Reading a nanobody interface, mutation by mutation

The target is an ACT domain-containing protein from Bacillota.

Target sequence: MLVKQLSVFMENRPGRLYKLTHALGKEGIDFVTLSIADTKDFGIVRFIARDNERAFEILKNEGFTVGITELIGVEVADKPNALAEVVALMEQENINIEYLYSFVLTNHNTAKILMRVNDTERAVKILEQKGIKLLSEKIL

Starting nanobody, numbered sequentially along the chain: EVQLVESGGGLVQPGRSLTLSCAASGFSFEENVEGWYRQAPGKQRELVAAVDDREILYADSVKGRFTISRDNAKNSIYLQMNSLRPEDTALYYCAAYDISKEELYWGQGTQVTVSS

Predicted complex (target, then binder):
């Protein structure tokens, strides 16, 4: 099961992130997590919203360049070695992690890791075979 | 297979104008991001201009002189280069970014030479 991430292209200038968050906020859209990948001149804002489908349509109607990317989501123990074990497994299987980001919910002993890899289907099978809990849009 | 084909480069005198064109196949410009980059001899490739459905971005060095446009029906982008200077001499590349696949595609480049 894969997690749908929204990606938004924006110029890396003051006020652009505000416009994104305002467009969604006025429609009551809640963010699950957000990450920004920048260059000097522009950025890609990557995020998951509580209601991705509505978020996509709102942003598209506002004229944002928005895409949907499928990520692998895993839940691991909130301990130093947990991330390292996932990374090591991908390395052992010659699967490149193109990027990842994580978040920990307050009062939970688990962390959620979202990652994009170069071979998604094989990575999912390997993670399942190792008994690693995969996240879905329904669980998020 | 994605292909980006540039055209319109050439040799021009300072102060003159050129229009570059880039047509895509295997890739839709609509709902994505496209732009022009350039690489002068001995320099790193730099962004010149980018365009999506909402806004246009220019490098500071070309603002007011260059205009990027996109024609979604023709699946093409253009770069109108006015008031050309010798420092605009470079190999100009069309680039396209697929926001959903997170993949960047490049054309072969077209040479622009500004000299007397």

Every structure and binding effect described here is computed rather than measured.

Q: In the starting nanobody, our first reference, CDR3 residue Glu102 forms salt bridges with target Arg46 and Arg116 and a hydrogen bond with Tyr99. What's E102N likely to do to binding?

A: Likely diminish it. The variant has no reliable modelled pose, but a shorter, neutral asparagine presumably cannot replace a negative charge between two arginines.

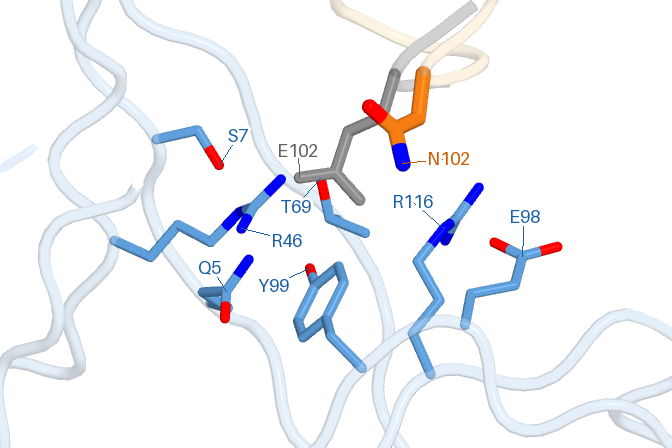
E102N overlaid on the reference pose, with the old side chain gray, the new one orange and target residues, including Arg46, Tyr99 and Arg116, blue. Throughout, dashed lines are the polar contacts of just the one model drawn; the text counts only contacts that most of the models share.

Q: The binder's Ile99, also in CDR3, rests against target Ser7, Phe9, Ile44 and Thr65 through Gly67. Does predicted binding rise after I99P?

A: No, it falls, and the binder's placement is uncertain. Proline probably covers this largely uncharged patch less well and constrains the loop.

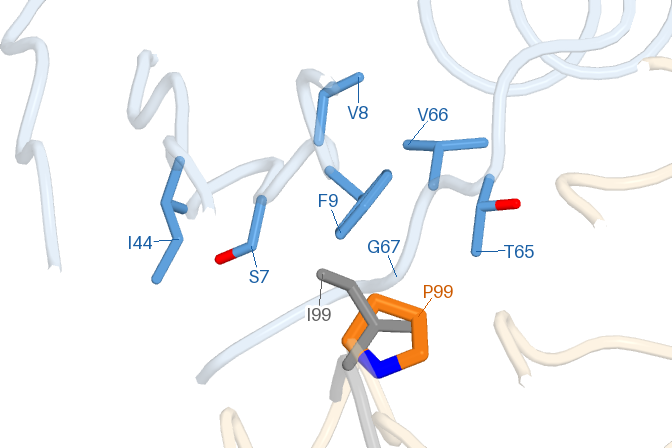
I99P beside target Ser7, Phe9, Ile44 and Val66.

Q: Back at the binder's salt-bridging Glu102, how does E102W compare with the reference in predicted affinity?

A: It falls far short. No dependable pose emerges, though losing the charge and pushing a bulky ring into a polar site could both hurt.

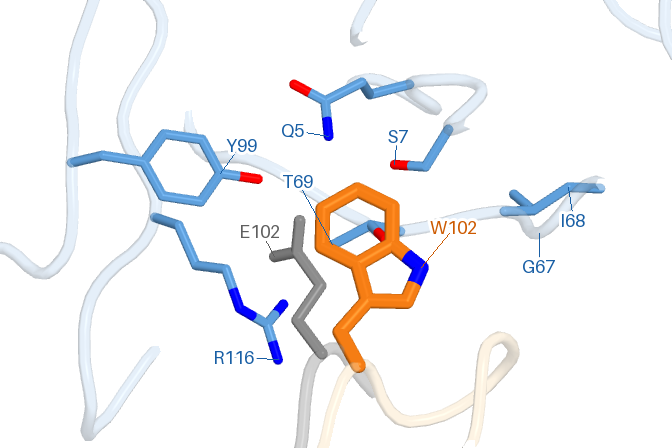
E102W overlaid on the reference pose near target Thr69, Tyr99 and Arg116.

Q: What's I99N likely to do to binding, given the binder isoleucine's contacts with target Phe9 and Ile44?

A: Likely diminish it greatly. The new contacts cannot be assigned, but a polar amide seems a poor partner for those oily side chains.

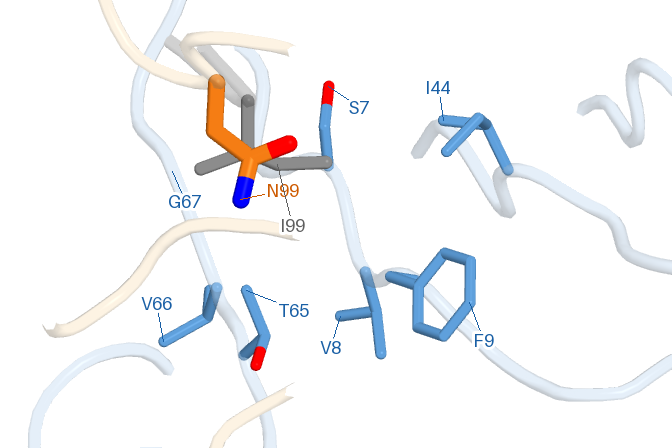
I99N overlaid on the reference pose near target Phe9, Ile44 and Val66.

Q: In CDR2, the binder's Leu57 leans on target Glu11. Does predicted binding rise after L57V?

A: Yes, it rises, and this variant becomes the reference. Val57 still touches Glu11, while binder Tyr37 and Ala50 now meet target Phe42, and binder Arg54 hydrogen-bonds to the target's Glu62 backbone. The shorter side chain may let its neighbours settle closer.

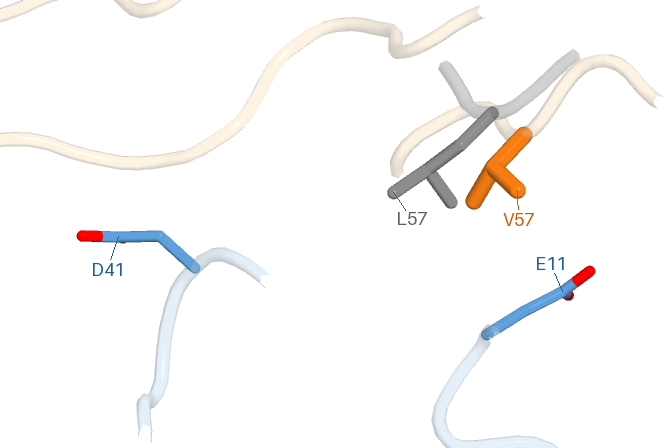
L57V beside target Glu11 and Asp41.

Q: Ser100 in CDR3 hydrogen-bonds to the backbone of target Ile68 and, through its own backbone, to target Thr69. How does S100E compare in predicted affinity?

A: It falls well below the reference, a large loss. With no trustworthy pose the cause is uncertain, but glutamate may be too long to sit so near the target strand.

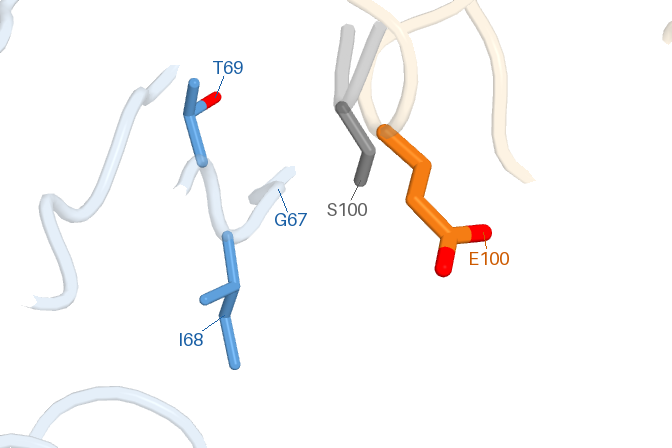
S100E overlaid on the reference pose near target Gly67, Ile68 and Thr69.

Q: Asn32 in CDR1 only grazes target Thr65. What's N32D likely to do to binding?

A: Likely diminish it. The variant cannot be placed reliably, and that faint original contact does not explain the loss.

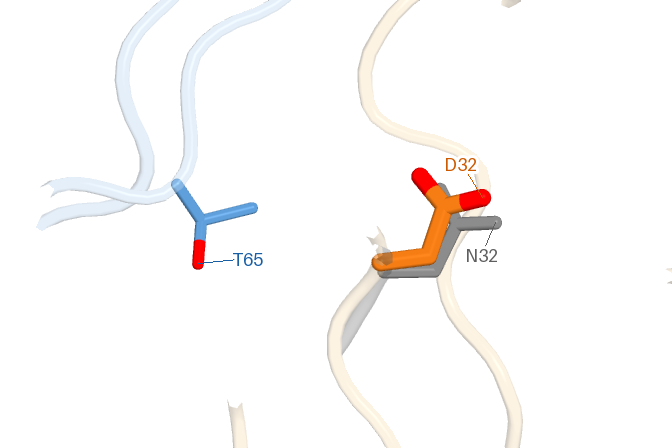
N32D beside target Thr65.

Q: The binder's Val57 sits against target Glu11. Does predicted binding rise after V57A?

A: No, it falls. Alanine keeps that contact and binder Leu47 gains one with target Asp41, but binder Tyr37 loses Asp41, and both it and binder Tyr97 lose target Phe42. Valine beats both leucine and alanine, suggesting that an intermediate size fits best.

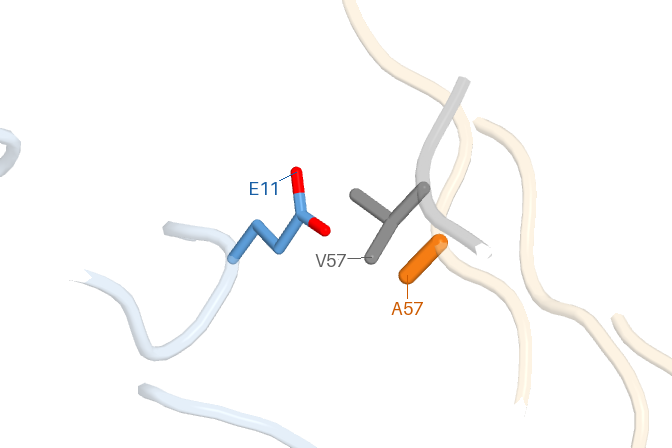
V57A beside target Glu11.

Q: Lys101 in CDR3 uses its backbone to hydrogen-bond with target Arg116. How does the charge reversal K101E compare in predicted affinity?

A: It matches the reference closely and is not kept. The backbone bond survives, which probably explains why the side chain's charge matters little.

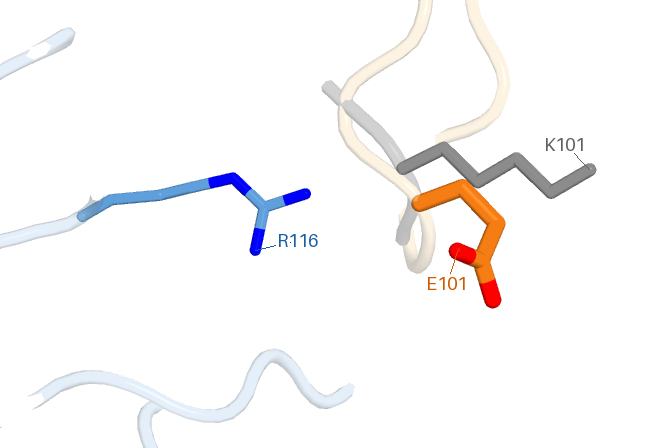
K101E beside target Arg116.

Q: Val33 in CDR1 nestles against target Phe9, Phe42 and Thr65. What's V33G likely to do to binding?

A: Likely weaken it. Glycine merely brushes Thr65, and binder Tyr37 and Ala50 lose Phe42. New contacts elsewhere, including a salt bridge from binder Asp52 to target Arg16, apparently cannot repay the lost nonpolar packing.

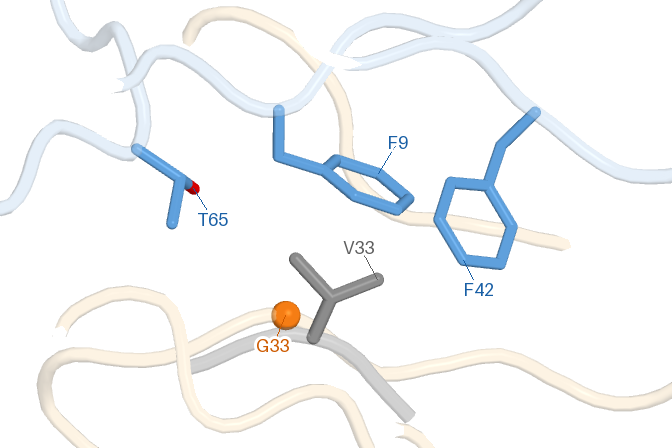
V33G beside target Phe9, Phe42 and Thr65.

Q: Asp52 in CDR2 touches target Phe9 and Thr65, hydrogen-bonding to the latter. Does predicted binding rise after D52G?

A: Yes, it rises, and the mutation joins L57V in the reference. Glycine itself makes little contact, but binder Glu55 and Val57 now reach Phe9, and the backbone of binder Asp53 bonds to Thr65. Removing a charge from beside an aromatic ring, and making room for the loop, may outweigh the lost bond.

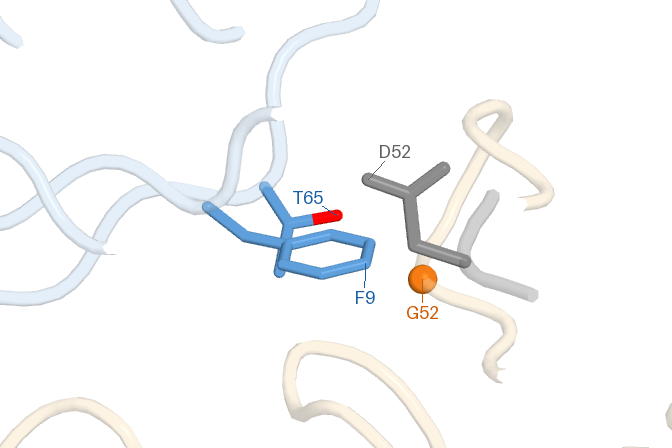
D52G beside target Phe9 and Thr65.

Q: This step returns to binder Ser100 and its hydrogen bonds with target Ile68 and Thr69. How does S100D compare in predicted affinity?

A: It is about level with the reference, so serine stays. Aspartate preserves both bonds, although binder Ile99 loses target Phe9 and Ile44, and binder Glu31 loses its salt bridge to target Lys60. Glutamate's earlier trouble therefore looks more like length than charge.

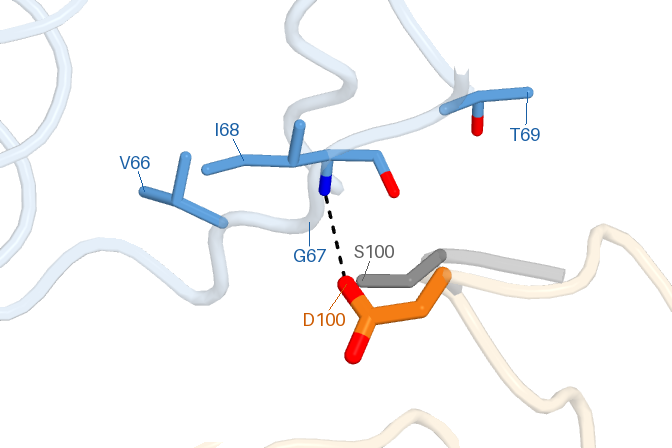
S100D beside target Gly67, Ile68 and Thr69.

Q: Glu55 in CDR2 now lies against target Phe9. What's E55Q likely to do to binding?

A: Likely nothing much, and the reference stands. Glutamine hydrogen-bonds to the backbones of target Phe9 and Thr65 and touches Phe9 and Phe64. The charge seems dispensable, and the extra contacts bring no clear gain.

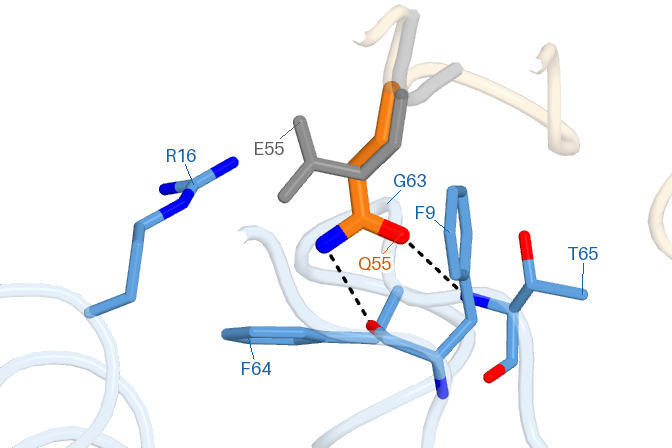
E55Q beside target Phe9, Phe64 and Thr65.

Q: The binder's Glu102 still pairs with target Arg46 and Arg116 and touches Thr69 and Tyr99. Does predicted binding rise after E102H?

A: No, it falls. Histidine hydrogen-bonds to target Ser7, Arg46, Thr69 and Tyr99, but both salt bridges disappear, and binder Ile99 loses target Val66. All three replacements at position 102 remove the negative charge, the likely common cause.

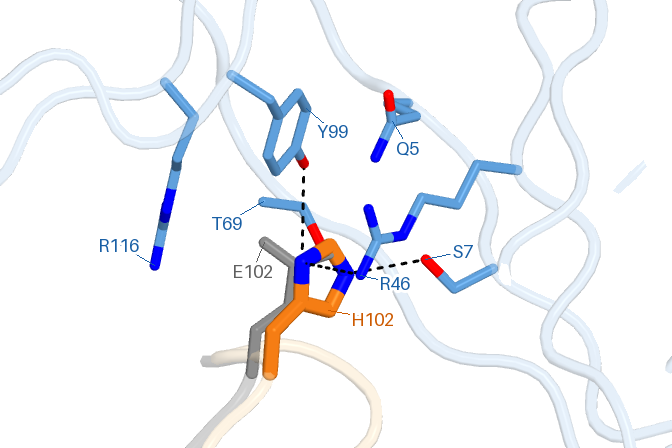
E102H beside target Ser7, Arg46, Thr69, Tyr99 and Arg116.

Q: Tyr58 in CDR2 has no consistent contact with the target. How does Y58R compare in predicted affinity?

A: It closely matches the reference and is not carried forward. Binder Val57 picks up target Phe42, but the arginine finds no lasting partner, probably explaining the indifference.

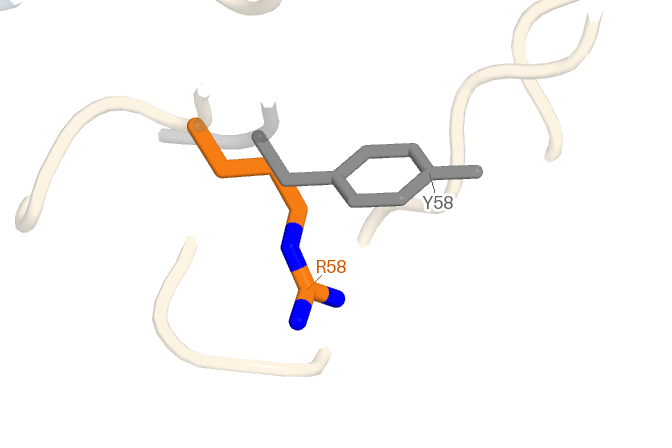
Y58R, with no target residue near enough to draw.

Q: Asp53 in CDR2 forms a salt bridge with target Lys60 and bonds through its backbone to target Thr65. What's D53R likely to do to binding?

A: Likely enhance it, and the mutation is kept. Arginine retains the Thr65 bond, hydrogen-bonds to the backbones of target Lys60 and Phe64, and lies along Lys60, Gly63 and Thr65. Binder Leu47 gains target Phe42 and the binder's Ile56 backbone bonds to target Glu11, while binder Tyr97 and Ile99 lose target Ile44. Arginine's reach to backbone carbonyls near the helix end plausibly outweighs the old salt bridge.

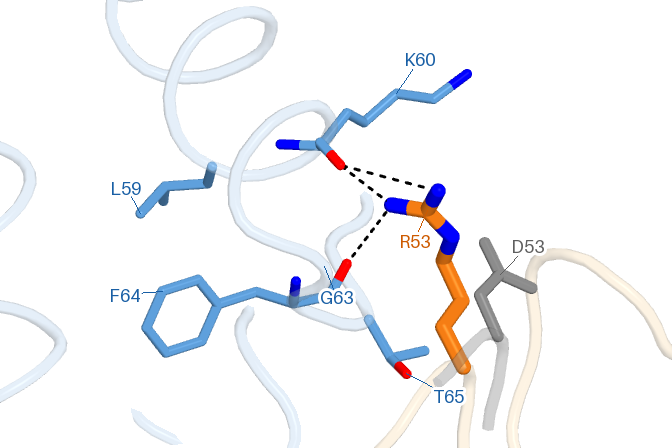
D53R beside target Lys60, Gly63, Phe64 and Thr65.

The best design in this series combines L57V, D52G and D53R. Its interface is confidently modelled, and it is predicted to bind far better than the start.

Final sequence: EVQLVESGGGLVQPGRSLTLSCAASGFSFEENVEGWYRQAPGKQRELVAAVGRREIVYADSVKGRFTISRDNAKNSIYLQMNSLRPEDTALYYCAAYDISKEELYWGQGTQVTVSS

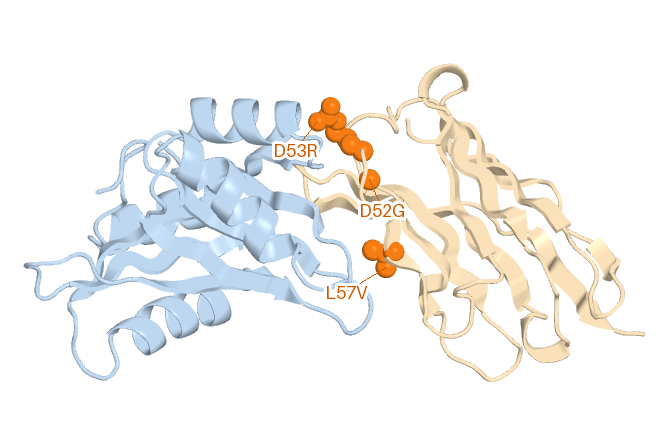
The whole final complex, with the target pale blue, the binder pale orange and side chains that differ from the start as orange spheres.

So what does this target want? In the binder's CDR3, the predictions favor glutamate at 102 for target Arg46 and Arg116, nonpolar isoleucine at 99 for the patch around target Phe9, and a short hydrogen-bonding residue at 100 beside the target strand. In CDR1, they favor keeping Val33 against target Phe9. In CDR2, they favor glycine at 52, arginine at 53 to reach the target backbone, and medium-sized valine at 57. Binder positions 55, 58 and 101 each tolerate the one mutation tried.

The predictions argue against removing the binder's charge at 102, placing proline or asparagine at 99, lengthening 100 to glutamate, or trimming the valines at 33 and 57. They also disfavor aspartate at 32, for reasons the contacts leave open.